User: The target is a DUF2383 domain-containing protein from Bacteroidota.

Target sequence: METRTVNAEVLNDLIQINNDRVVGYEKAIEELSVEDSDLKDLFVRMIRESHRHKMALATEVQALGEDVETGTTNSGKIYRAWMDVKAVFSGHDRKTVLSNCEFGEDAAQKAYKMALEEDDLSANLKDLITAQKAELRVSHDEIKALRDSL

Starting binder: MKIKKIEKLLKKLEKLIKKGKKVTSDDLVDFLFDFAMVVDEFPGVEPVPVSITLNDDGGYSFKIDVEGKELKNYEEVYDYVKELYEKEKAKQ

Every structure and change in binding here is computed, not measured.

Classify the binder replacements S25→K/L54→F as affinity-enhancing, affinity-reducing or neutral.

Advisor: Strongly affinity-reducing, by prediction. Binder S25 hydrogen-bonds to target D106, while binder L54 only grazes the surface around target F89. The candidate cannot be placed reliably on the target, so its contacts are unknown, and either replacement could be responsible. The starting design remains the baseline.

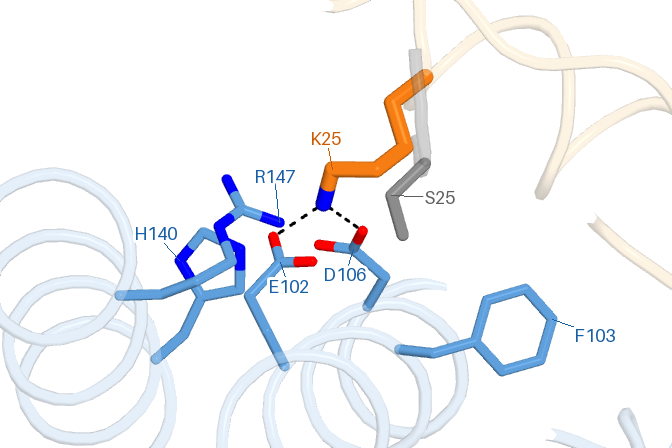
S25→K near target E102, F103 and D106, with the old side chain gray, the new one orange and target residues blue. Here and below, any dashes link polar atoms that lie close in one sampled model; some don't hold up in repeat predictions, and the text doesn't count them.

User: Does the A36→G/I52→V variant still hold onto the target as well as before?

Advisor: Yes, and it is predicted to hold better. Binder A36 rests against target A81 and D84, whereas glycine just brushes A81. On the binder's first strand, valine keeps isoleucine's contact with target F103 but leaves A87 and F89. Reduced packing does not readily explain the gain. Both replacements enter the baseline.

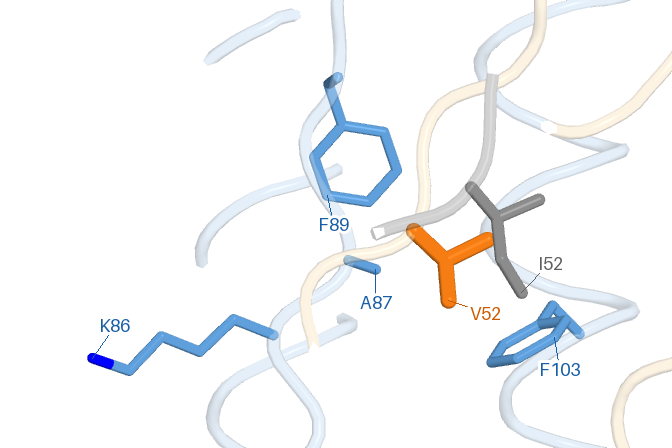
I52→V beside target K86, A87, F89 and F103.

User: After L32→M/D34→E/P49→G, does the binder attach better?

Advisor: No, it is expected to attach less well. Methionine loses leucine's packing against target F103, and binder positions 34 and 49 give up marginal contacts with target K110 and D84. Binder V29 and F33 gain packing on target V85, apparently too little to compensate. The baseline stands.

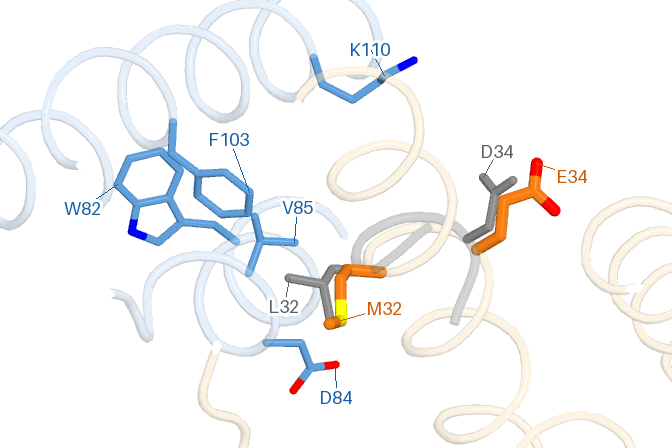
L32→M/D34→E with target V85, F103 and K110.

User: I'm deciding whether to order P49→H. Does it bind better or worse than the baseline?

Advisor: Far better; predicted binding improves sharply. Histidine, like proline, only skims target D84. Nearby, however, binder V50 gains a backbone hydrogen bond with that residue, and binder T53 and L54 settle against target V88 and F89. Histidine may help the strand align with the target's. This becomes the baseline.

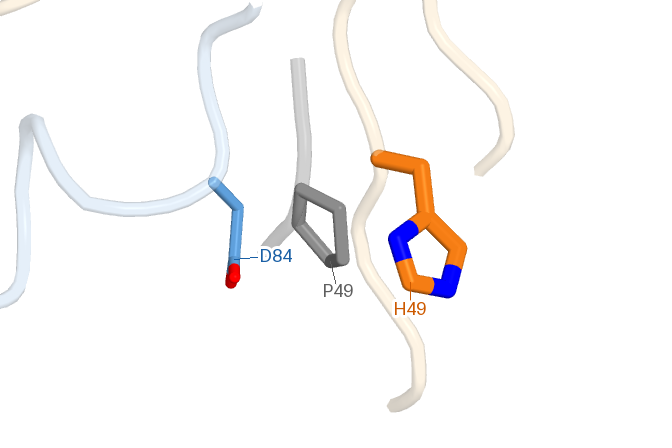
P49→H next to target D84.

User: Is V29→A/F33→L/V52→A affinity-enhancing, affinity-reducing or neutral?

Advisor: Predicted affinity falls steeply, so the baseline stays. Binder V29 and F33 together cover a patch including target W82, F103, A107 and M114, while binder V52 meets target F89 and F103. No dependable complex emerges, plausibly because shrinking all three removes too much hydrophobic surface.

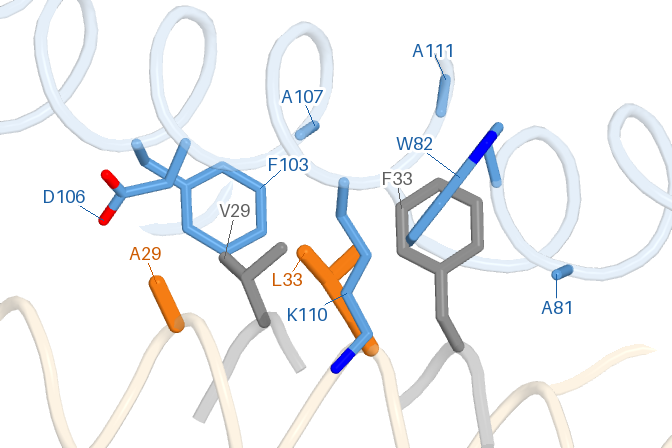
V29→A/F33→L facing target W82, F103, A107 and K110.

User: Does F33→V/Y60→L hold on as well as the baseline?

Advisor: No, its modelled hold is far weaker, and it is dropped. Binder F33 fits among target W82, A111 and M114, and binder Y60 leans on target F89. Smaller aliphatic groups may not substitute for these rings, though the candidate's placement is too uncertain to show this.

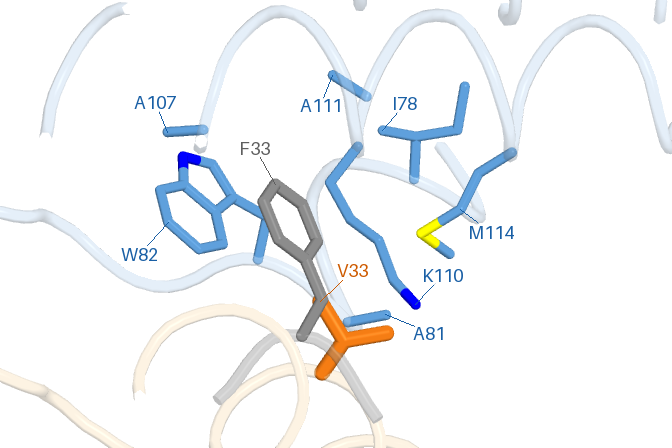
F33→V among target W82, A107, A111 and M114.

User: Does the binder attach better with M37→Q/D40→I/V50→A?

Advisor: No, predicted attachment is much poorer. Glutamine keeps methionine's contact with target M114 but loses K77 and A81. Isoleucine lies against target K77 and R80 without aspartate's salt bridge to R80. Alanine retains the backbone bond to target K86 but not D84. Any of these losses could matter, and the baseline is kept.

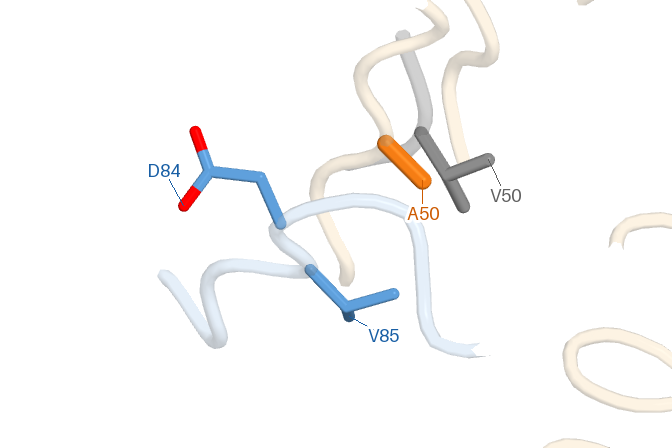
V50→A alongside target D84 and V85.

User: I'm considering ordering D30→E/D34→A/M37→K. Does it bind better or worse?

Advisor: Far worse in the prediction, with no trustworthy bound arrangement. Binder D30 and D34 form salt bridges with target K110. Alanine removes a negative charge there, and lysine puts a positive one where methionine touches target K77, probably a poor match for this basic surface. The baseline holds.

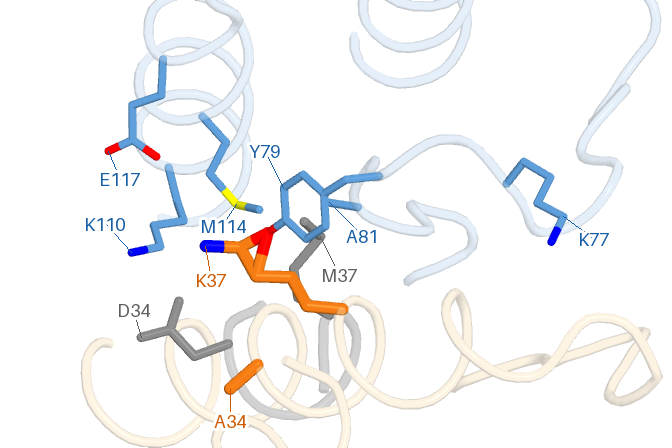
D34→A/M37→K near target K77, K110 and M114.

User: How would you classify the effect of F33→W/V52→I on affinity?

Advisor: As a large predicted reduction, leaving the baseline in place. Tryptophan reaches target I17 and I78 but leaves A107, while binder positions 50 and 52 lose their backbone bonds to target K86. The added bulk may disturb strand pairing, though neither replacement is tested alone.

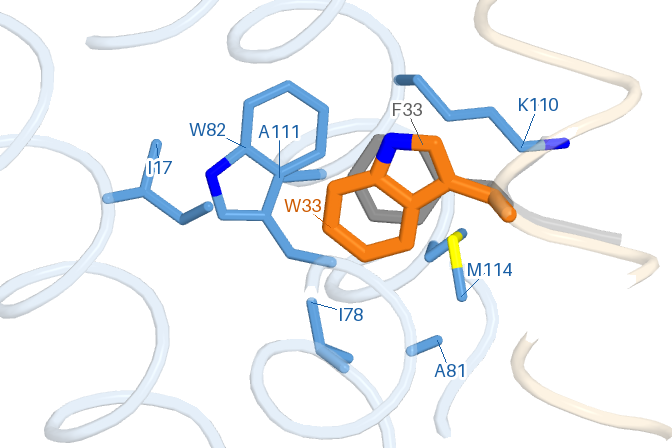
F33→W amid target I17, I78, W82 and M114.

User: Does M37→L/L54→I/G58→S keep its hold on the target?

Advisor: Yes, about as well by prediction, so the baseline is unchanged. Leucine preserves methionine's contacts with target K77, A81 and M114. Isoleucine trades target F89 and T96 for N100 and a backbone bond to S90, while serine loses glycine's bond to target R147. Gains and losses may cancel.

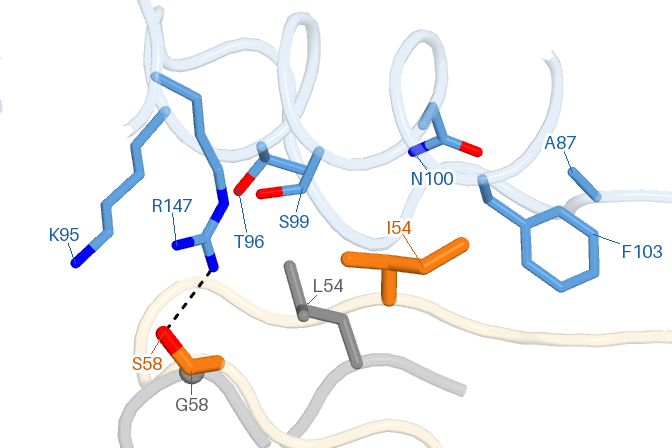
L54→I/G58→S by target T96, S99, N100 and R147.

User: After H49→R, is attachment any better?

Advisor: No, it is computed to be worse, and histidine stays. Both side chains barely reach target D84, so direct contacts explain little. Binder T53 does lose its packing against target V88, suggesting an indirect effect on the strand.

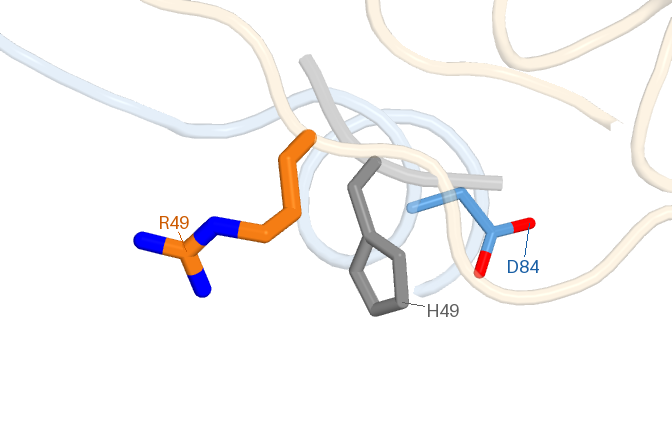
H49→R close to target D84.

User: Before I order D26→E/D40→Q/V50→T, does it bind better or worse?

Advisor: Better; predicted binding improves. The longer glutamate reaches a salt bridge with target R137 and packs against target D106, despite their like charges. Glutamine exchanges the salt bridge to target R80 for packing on target K77 and a hydrogen bond to its backbone. Threonine keeps valine's contacts. Their separate contributions are unknown, and all three join the baseline.

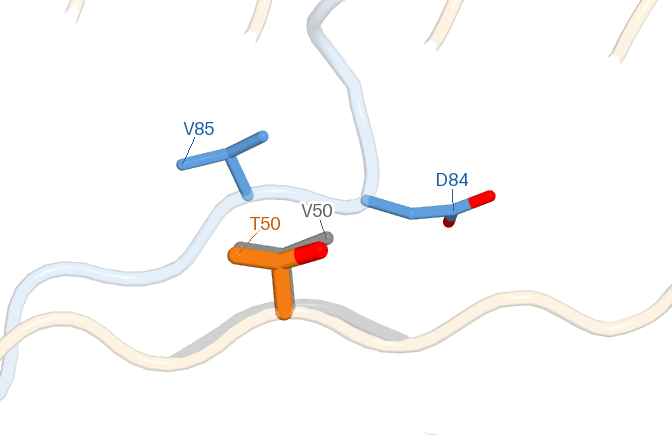
V50→T with target D84 and V85.

User: Classify S51→E: enhancing, reducing or neutral?

Advisor: Neutral for predicted affinity. Serine lightly touches target K86 and V88, and glutamate packs against V88 without forming a salt bridge to K86. That contact seems to add little, so the baseline keeps serine.

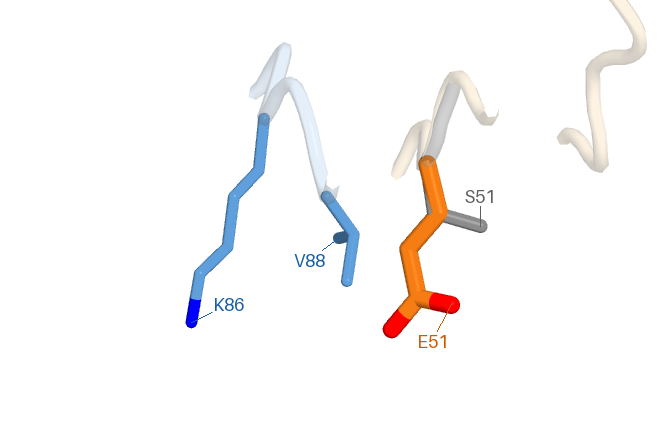
S51→E beside target K86 and V88.

User: Does D27→E/G59→T/K72→E hold on as well as before?

Advisor: Yes, its expected hold is about the same. None of these binder positions has a lasting target contact before or after, which probably explains the tolerance. The baseline carries on.

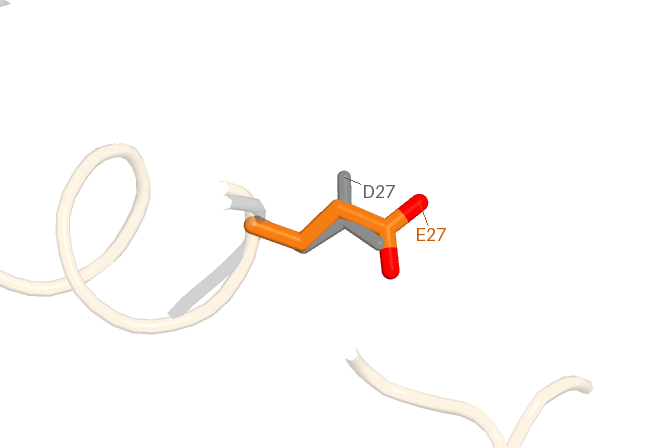
D27→E, with no target residue near enough to draw.

User: With L32→V/H49→Y/V52→K, does the binder attach better?

Advisor: No, modelled attachment is far weaker, and the baseline remains. Binder position 32 shifts from target W82 to D84 and V85, and tyrosine also packs on D84. Lysine gains hydrogen bonds toward target D84 and V85 but loses valine's contacts with target F103 and V88. Binder E26 loses its salt bridge too. A charge at this hydrophobic site may displace the binder.

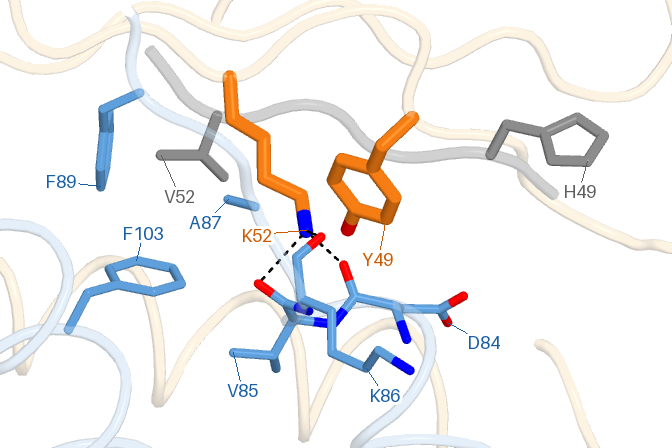
H49→Y/V52→K along target D84, V85, K86 and F103.

User: If I order L54→A, should I expect better or worse binding?

Advisor: Neither; the prediction is about the same. Alanine leaves target F89 and T96, keeps S99 and gains a backbone bond to S90. Leucine's bulk appears dispensable, perhaps because contacts elsewhere readjust, but it stays in the baseline.

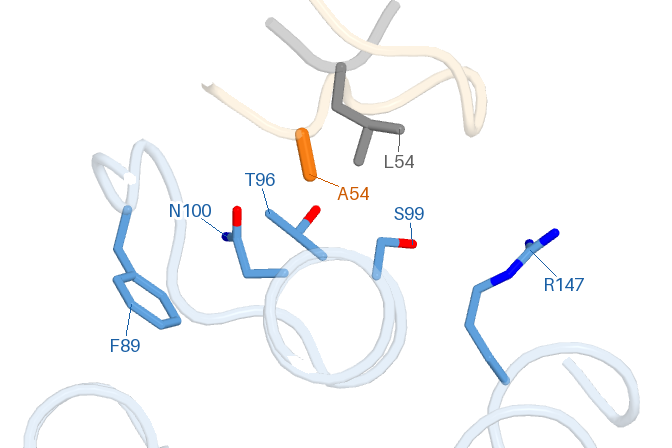
L54→A near target F89, T96 and S99.

User: Does V77→T/D79→N count as affinity-enhancing, affinity-reducing or neutral?

Advisor: Neutral, as computed. Both positions lie in the binder's third helix, and neither the old nor the new residues engage the target steadily. The baseline is retained.

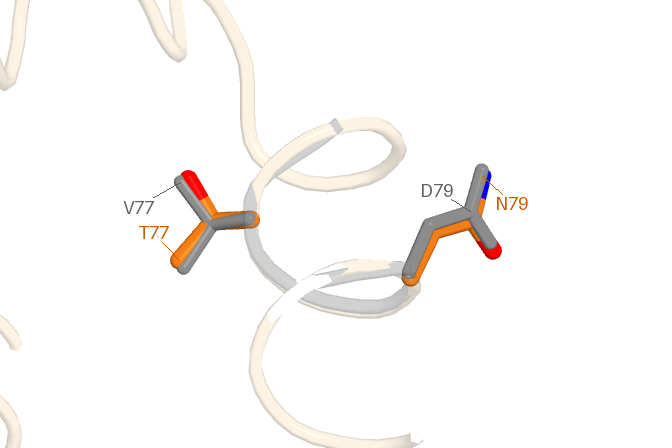
V77→T/D79→N, with no target residue within drawing range.

User: Does S25→R/V29→R still hold onto the target as well?

Advisor: No, it is predicted to hold far less well and is set aside. Binder S25 hydrogen-bonds to target D106, and binder V29 nestles against target W82, F103 and A107. Long, charged arginines probably crowd this site, although there is no reliable complex to confirm it.

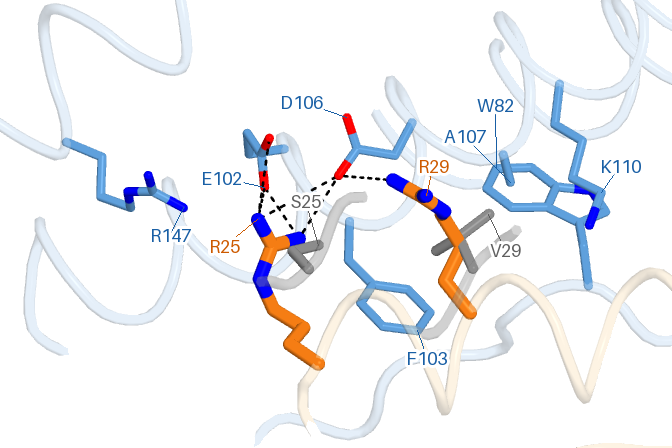
S25→R/V29→R facing target W82, F103, D106 and A107.

User: Which design comes out best, and what does this target want from a binder?

Advisor: The best carries D26→E/A36→G/D40→Q/P49→H/V50→T/I52→V. It is predicted to bind far better than the start, with a confidently modelled interface.

Final binder: MKIKKIEKLLKKLEKLIKKGKKVTSEDLVDFLFDFGMVVQEFPGVEPVHTSVTLNDDGGYSFKIDVEGKELKNYEEVYDYVKELYEKEKAKQ

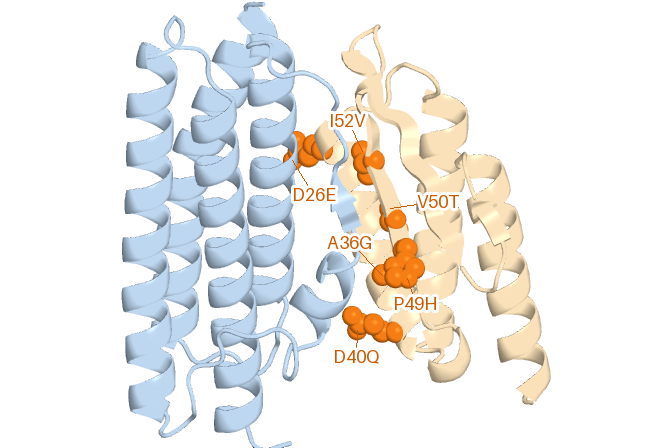
The whole final complex, with the target pale blue, the binder pale orange and side chains changed from the start as orange spheres.

The predictions favor a hydrophobic helix face beside a strand that pairs with the target's backbone. On the binder's second helix, a compact V29 and aromatic F33 cover the patch around target W82 and A107, while methionine or apparently leucine at 37 spans target K77, A81 and M114. Polar binder residues border this face: S25 meets target D106, E26 meets target R137, D30 and D34 pair with target K110, and Q40 reaches target K77.

On the binder's strand, T50 and V52 bond to the backbone of target D84, K86 and V88, with valine also touching target F103. Histidine at binder position 49 is favored over proline and arginine, the clearest preference from single replacements. From the next strand, binder Y60 covers target F89. Binder positions 51 and 54 tolerate the changes tried, as do those tested away from the interface.

The predictions argue against long, positive side chains at binder positions 25, 29, 37 and 52, and against shrinking or enlarging binder F33 and V52. Those warnings come from combined replacements, so each position's share remains uncertain.